# A minibinder against a YceI-like domain protein

The target was a lipid/polyisoprenoid-binding YceI-like domain-containing protein from an unclassified Gilvibacter.

Target sequence: MSVFAQIEHELSFTIKNFGVNVDGSFGASKVMGTLDLNNPQQTKLEATVDVKTIDTGNSTRDEHLKEAEYFDAVNFPEIRFRSIALAVVGLNNYQLSGILTIKGSSQEVAIPLELETDGSQYLKGELSINRLDFGVGGRSLILSKTVVISLRLEVPKS

Starting binder sequence: DKEREEIEKRIRKSLPELIPITKEALKNGSKLPKARKKIAYYFSQVEEVGGDVEYYKKLLLEAVQ

Modelled complex:
């Protein structure tokens, strides 16, 4: 029986500033649900990210990103993800599908994940999105459209 | 090197986008707060990637005359 739990995780993203990679994170995020690699069909994950905790290492940019043109953090304080399925696609490879909601816009995404073992079991992967698909800002010669999201989920011990 | 040259090219391509905002703010003081915010954001990004902020500010001012 899979156990509903808070899932330990790492979440970061990369954007480009004038073509130069900038790493970012959110100071507050939570992942909850059931994640059991012996029963992947029982997977149910929900994630929330607190937009106001964004940190790209540049406070002027962080304030800009929270404004109405970008995240509009006052009206849309959270980014949310809700899983649909965890599919086995190889020996150590999975695909986590779900609904990603940013700024009131929802898109179905598929996140390729690779199983890593380092004392514990982890699922690690990347998801590329186009921020314009979610209405997060417009075209810019400064900030890239493509956002690469990196995540690592610790599989709970049973 | 090639990476530096590409960064400067992107800055030069984007800088003209500030011209209309800057001209309007110099002509109409009620638009100064919004223009200052956009310009400050722009130059904070130029500075982060090692661009010469004072050089590009000079270019902007010359272009709005």
């Amino acid at each position: 029986m899979s156990v509903f739990a808070q899932i330990e995780h790492e979440l970061s993203f990369t954007i480009k500033n004038f073509g130069v990679n900038v790493d970012g994170s959110f100071g507050a995020s939570k992942v909850m649900g059931t994640l059991d690699l012996n029963n992947p069909q029982q997977t149910k994950l929900e994630a929330t990210v607190d937009v106001k905790t964004i940190d790209t290492g540049n406070s002027t940019r962080d304030e800009h990103l929270k404004e109405a043109e970008y995240f509009d953090a006052v009206n849309f304080p959270e980014i949310r993800f809700r899983s649909i399925a965890l599919a086995v696609v190889g020996l150590n490879n999975y695909q986590l599908s779900g609904i990603l909601t940013i700024k009131g816009s929802s898109q179905e995404v598929a996140i390729p994940l690779e199983l890593e073992t380092d004392g514990s079991q982890y699922l690690k992967g990347e998801l590329s999105i186009n921020r314009l698909d979610f209405g997060v800002g417009g075209r810019s010669l400064i900030l890239s459209k493509t956002v690469v999201i990196s995540l690592r989920l610790e599989v709970p011990k049973s | 090197d090639k990476e530096r040259e590409e960064i400067e090219k992107r800055i030069r391509k984007s800088l003209p986008e500030l011209i209309p905002i800057t001209k309007e703010a110099l002509k109409n003081g009620s638009k100064l707060p919004k223009a200052r915010k956009k310009i400050a954001y722009y130059f904070s990004q130029v500075e982060e990637v090692g661009g010469d902020v004072e050089y590009y500010k000079k270019l902007l001012l010359e272009a709005v005359q």

All structures and effects described here were computed, and none has been confirmed by experiment.

## Around target Leu141 and Thr60

E17K was predicted to impair binding relative to the starting binder, which remained the template, meaning the best design so far. In the binder's first helix, lysine touched target Leu141 just as Glu17 had. The changes appeared on the second helix: Glu48 gained contact with target Asn58, but Ser44 left target Thr60 and Gln45 lost its backbone hydrogen bond to target Asn17. The charge reversal may have shifted how the binder sat.

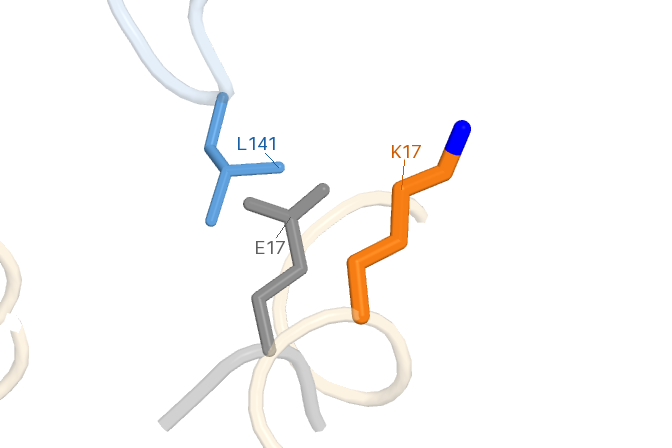
E17K beside target Leu141, with the old side chain in gray, the new one in orange and target residues in blue. Only one of the repeated predictions is pictured each time, with dashes for its possible hydrogen bonds; the text counts only contacts that most of the models share.

A40K left the binder with tighter predicted binding, and this design became the template. Both alanine and lysine at this second-helix position only grazed target Thr60, so the contacts did not explain the gain.

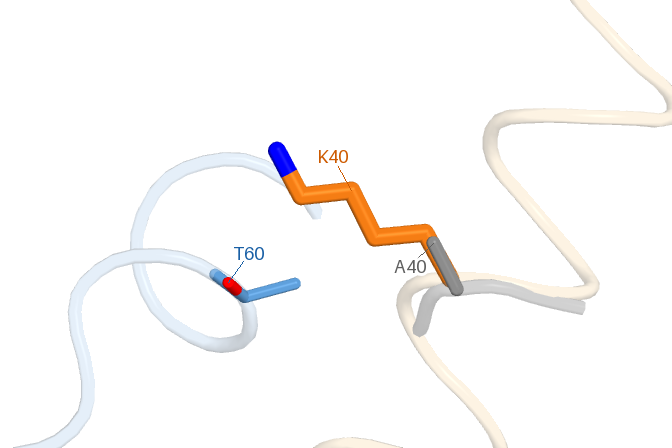
A40K near target Thr60.

## Around target Phe18

For S14M, the predicted verdict on binding was unfavorable. Binder Ser14, in the first helix, had touched only target Leu141, whereas methionine also reached Phe18 and Ile142. Binder Tyr41 gained contact with Ile142 as well, but binder Glu17 lost Leu141. Although these hydrophobic loop residues suited methionine chemically, its length may have crowded the site.

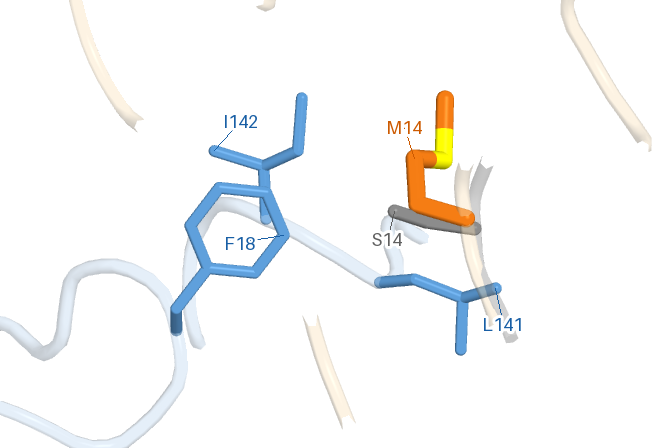
S14M among target Phe18, Leu141 and Ile142.

The V46S variant's predicted affinity sank far below the template's. Val46, in the binder's second helix, had rested against target Phe18, and with serine the complex could no longer be modelled reliably. A small hydroxyl group was presumably a poor substitute for nonpolar surface beside an aromatic ring.

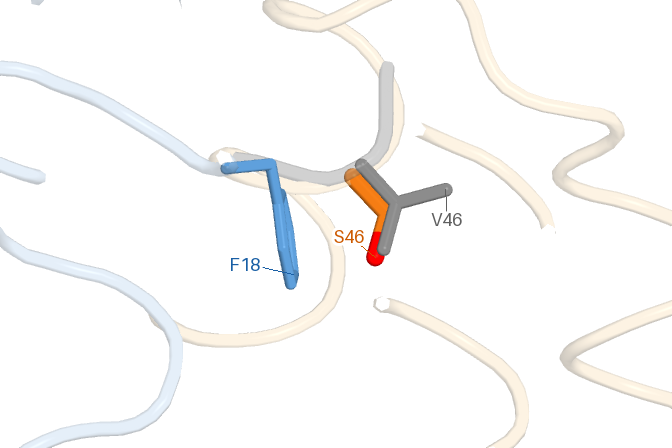
V46S laid onto the earlier design's pose, beside target Phe18.

Q45M brought a predicted improvement and was carried into the template. Gln45, in the binder's second helix, had lain against target Asn17, Phe18, Arg61 and Ile142. Methionine kept these neighbors and the backbone hydrogen bond to Asn17, while giving up the other hydrogen bonds to Asn17 and Arg61. Binder Ser44 also gained a hydrogen bond to target Asn58. The polar amide was apparently dispensable in this partly hydrophobic setting.

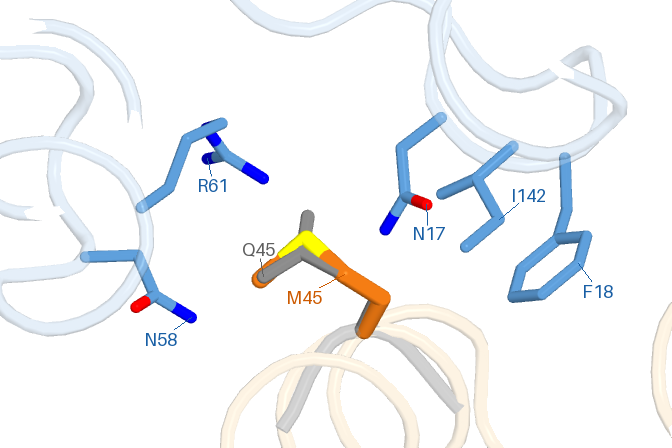
Q45M with target Asn17, Phe18, Asn58, Arg61 and Ile142.

## Across the binder's helices

I11L+K37L+Y41H was expected to bind far less tightly than the template, and no dependable arrangement of the complex emerged. Binder Ile11 had touched target Phe18, Lys37 had formed a salt bridge with target Glu67, and Tyr41 had covered target Thr60, Arg61 and His64. The design altered a hydrophobic shape, removed a charge and shrank an aromatic ring all at once, so no single replacement could be blamed.

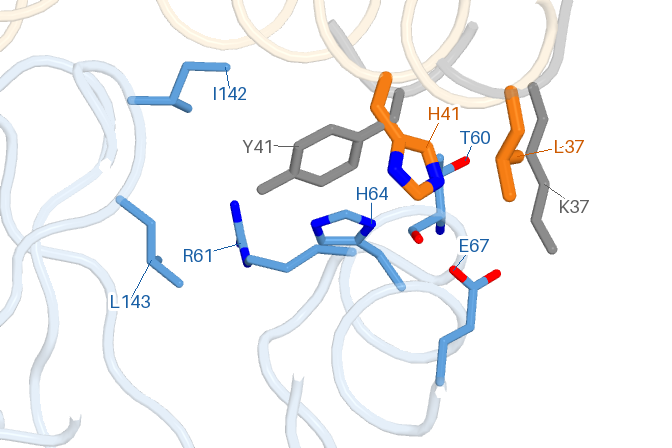
Y41H and K37L laid onto the earlier design's pose, with target Thr60, Arg61, His64, Glu67, Ile142 and Leu143.

For I21T, the predicted verdict was neutral, and the template kept isoleucine. Neither residue at this first-helix position made lasting contact with the target, which may explain why a smaller, more polar side chain was tolerated.

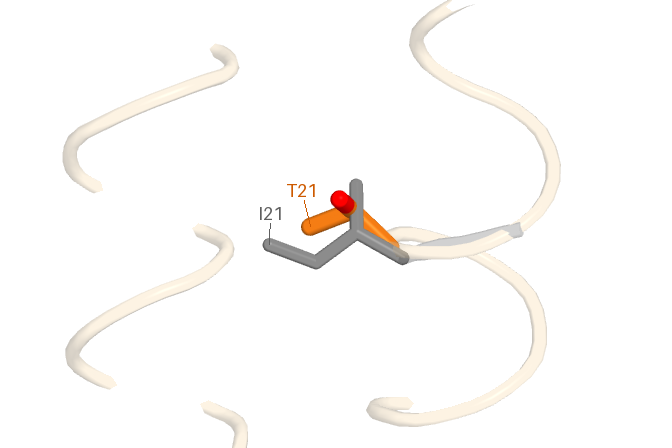
I21T, with no target residue close enough to be drawn.

With S14A+Y42F+V64I, predicted affinity rose above the template's, and all three replacements were kept. Binder Ala14 retained serine's contact with target Leu141 and added Phe18. Binder Phe42 met target Phe18 and Ile142 as tyrosine had, and the neighboring Tyr41 now reached Ile142. Position 64, in the binder's third helix, had no persistent target contact before or after. Removing hydroxyl groups beside a hydrophobic patch plausibly helped, although the individual contributions were not separated.

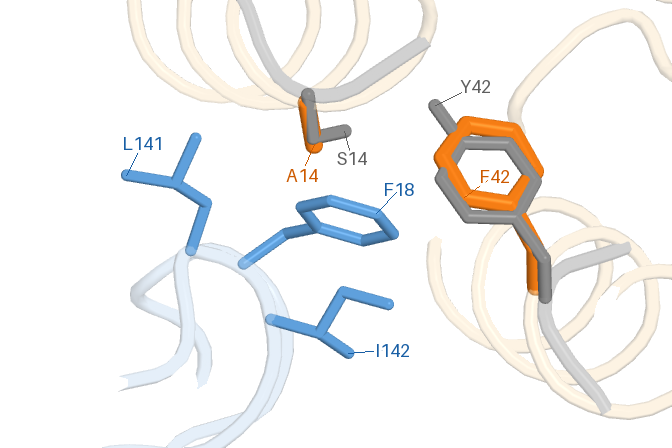
Y42F and S14A beside target Phe18, Leu141 and Ile142.

## The target's loops and the interface rim

M45L caused a large predicted impairment. Leucine preserved the backbone hydrogen bond to target Asn17 and the contacts with Asn17, Arg61 and Ile142, but it lost Phe18. Binder Ala14 gained target Ile142, while Tyr41 lost it and Ser44 drew away from target Thr60. Hydrophobicity alone was evidently insufficient, and leucine's branched shape may have fitted badly where unbranched methionine could adapt.

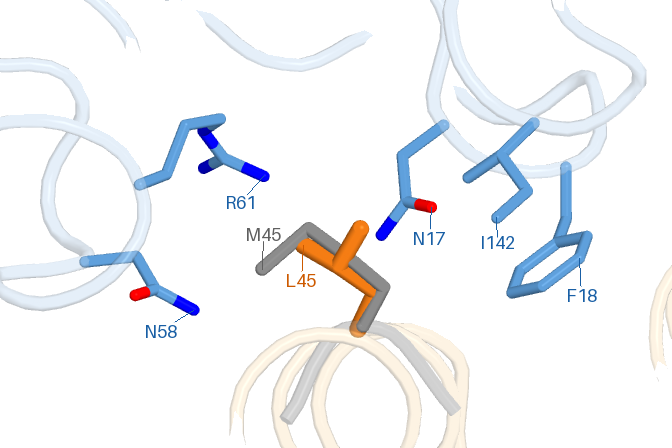
M45L with target Asn17, Phe18, Asn58, Arg61 and Ile142.

E17Q left the modelled binding about as tight as before, and the template was unchanged. Glutamine did not maintain binder Glu17's contact with target Leu141, suggesting that neither this contact nor the negative charge mattered much. The earlier setback with lysine may therefore have come from adding a positive charge or a longer chain.

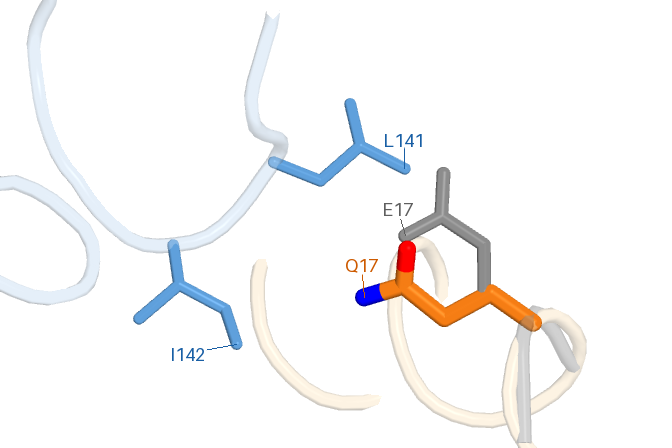
E17Q near target Leu141 and Ile142.

For E17M+K37P+V49A, the predicted verdict was unfavorable. Binder Met17 touched target Ile142 in place of Leu141. Pro37 abolished the salt bridge to target Glu67 and put a residue that often distorts helices into the binder's second helix. Binder Ala49 kept target Phe18 but fell short of Asn17 and Val20, which valine had reached. Any of these changes could have contributed.

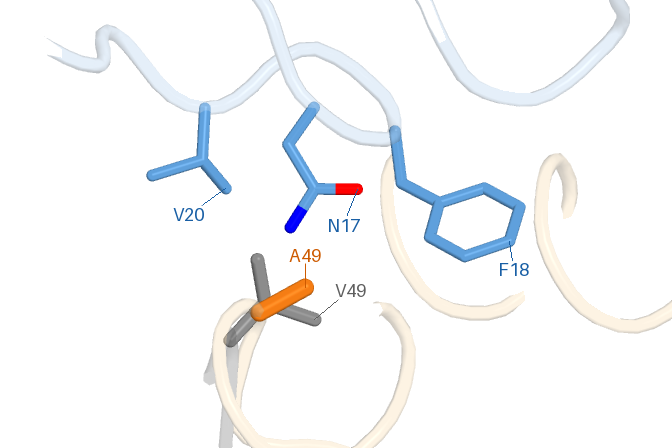
V49A beside target Asn17, Phe18 and Val20.

## Facing the target's Thr60 to His64 helix

The S44V variant's predicted affinity stayed roughly level with the template's, and serine was retained. Valine still touched target Thr60 but had no hydroxyl for the hydrogen bond to target Asn58. Binder Glu48 bonded to Asn58 instead, perhaps offsetting the loss.

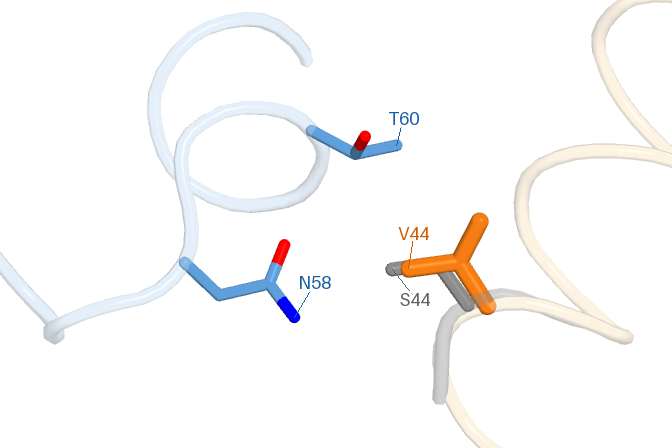
S44V beside target Asn58 and Thr60.

M45S made no appreciable predicted difference, and methionine stayed. Serine kept the backbone hydrogen bond to target Asn17 and the contact with Phe18, but lost methionine's packing against Asn17, Arg61 and Ile142. Binder Lys40 settled against target Thr60. Filling this site thus appeared unnecessary, and leucine had more likely suffered from an awkward shape. Of the residues tried here, only leucine lost Phe18, though the contacts did not explain why serine matched methionine when glutamine had not.

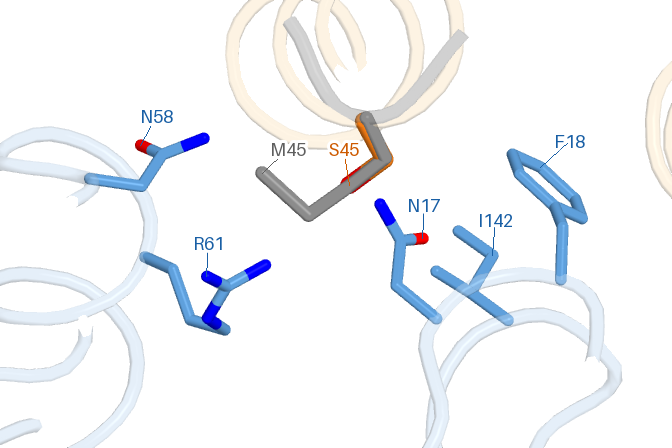
M45S with target Asn17, Phe18, Asn58, Arg61 and Ile142.

Y41R left the binder with far weaker predicted binding, and its placement on the target became uncertain. Binder Tyr41 had spanned target Thr60, Arg61, His64 and Ile142. Arginine removed the broad aromatic face and would have brought a positive charge close to Arg61, either of which could have disrupted the fit.

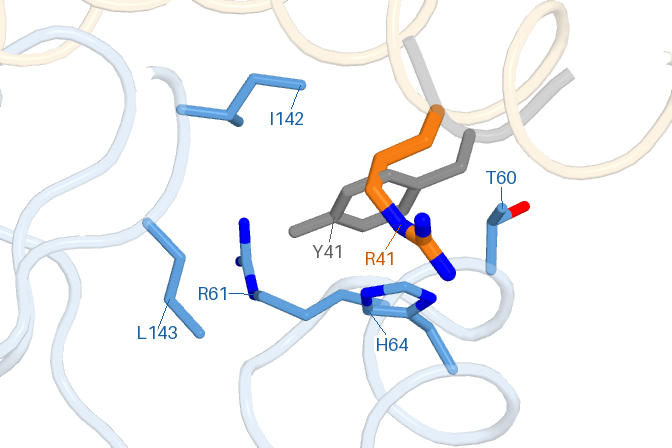
Y41R laid onto the earlier design's pose, with target Thr60, Arg61, His64, Ile142 and Leu143.

For E48L, the predicted verdict was strongly unfavorable, with no trustworthy model of the complex. Glu48, in the binder's second helix, had formed a hydrogen bond to target Asn17 and a salt bridge with target Arg61. Leucine could supply neither, which suggested that this polar link helped to anchor the binder.

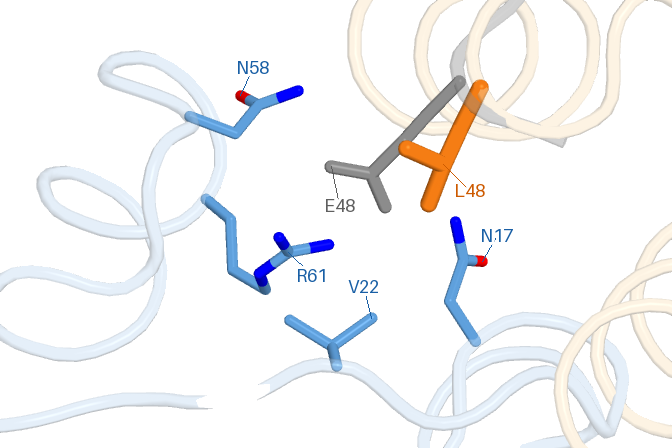
E48L laid onto the earlier design's pose, with target Asn17, Val22, Asn58 and Arg61.

## On either side of target Ile142

The A14L variant's predicted affinity fell far below the template's, and the binder found no well-defined position. Binder Ala14 had sat against target Phe18 and Leu141, apparently with little room to spare. Together with the earlier methionine result, this pointed to a size limit that serine and alanine both respected.

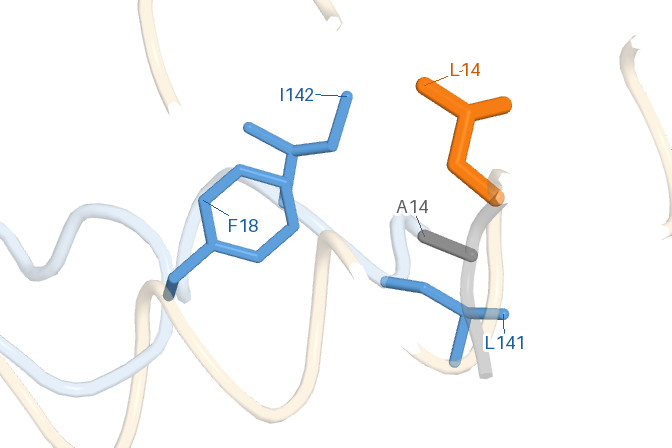
A14L laid onto the earlier design's pose, among target Phe18, Leu141 and Ile142.

Y41I produced a predicted impairment. Isoleucine kept only target His64, losing tyrosine's contacts with Thr60, Arg61 and Ile142. Binder Met45 gained target Leu143 but left Phe18 and Arg61. Since this uncharged replacement also fared worse, the reach of the tyrosine ring probably mattered in its own right.

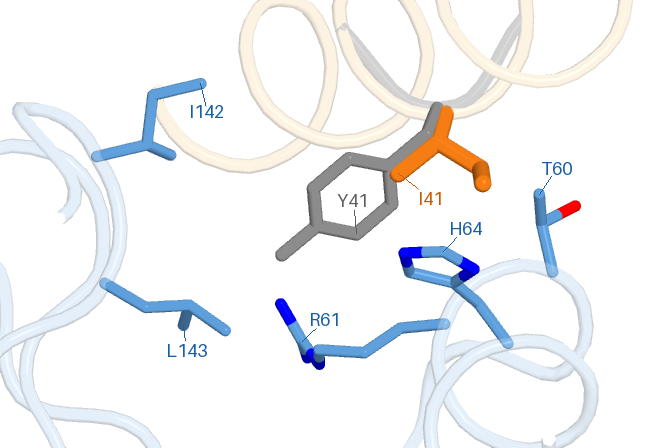
Y41I with target Thr60, Arg61, His64, Ile142 and Leu143.

## The interface as a whole

The best design carried S14A+A40K+Y42F+Q45M+V64I. Its interface was modelled with confidence, and its predicted binding was far better than the starting binder's.

Final binder sequence: DKEREEIEKRIRKALPELIPITKEALKNGSKLPKARKKIKYFFSMVEEVGGDVEYYKKLLLEAIQ

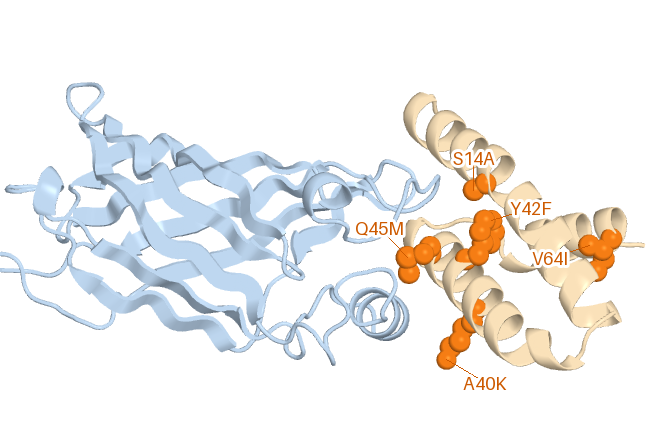
The final complex, with the target in pale blue, the binder in pale orange and side chains that differ from the start as orange spheres.

The predictions favored a close-fitting, largely nonpolar surround for target Phe18, supplied by binder Ile11, Ala14, Phe42, Met45, Val46 and Val49 together with Arg10. Position 14 needed a small side chain, position 46 did much better with valine than serine, and position 45 accepted methionine or serine. Beside this patch, they favored tyrosine at binder position 41 across the target's helix, and glutamate at 48 linking target Asn17 and Arg61. The salt bridge from binder Lys37 to target Glu67 remained, though it was never tested alone, and Lys40 helped for no evident reason. Binder positions 21 and 44 tolerated the replacements tried, and 17 tolerated glutamine.

The changes to avoid, by these predictions, were bulk at binder position 14, lysine at 17, arginine or isoleucine at 41, leucine at 45, a small polar residue at 46 and a hydrophobic residue in place of Glu48.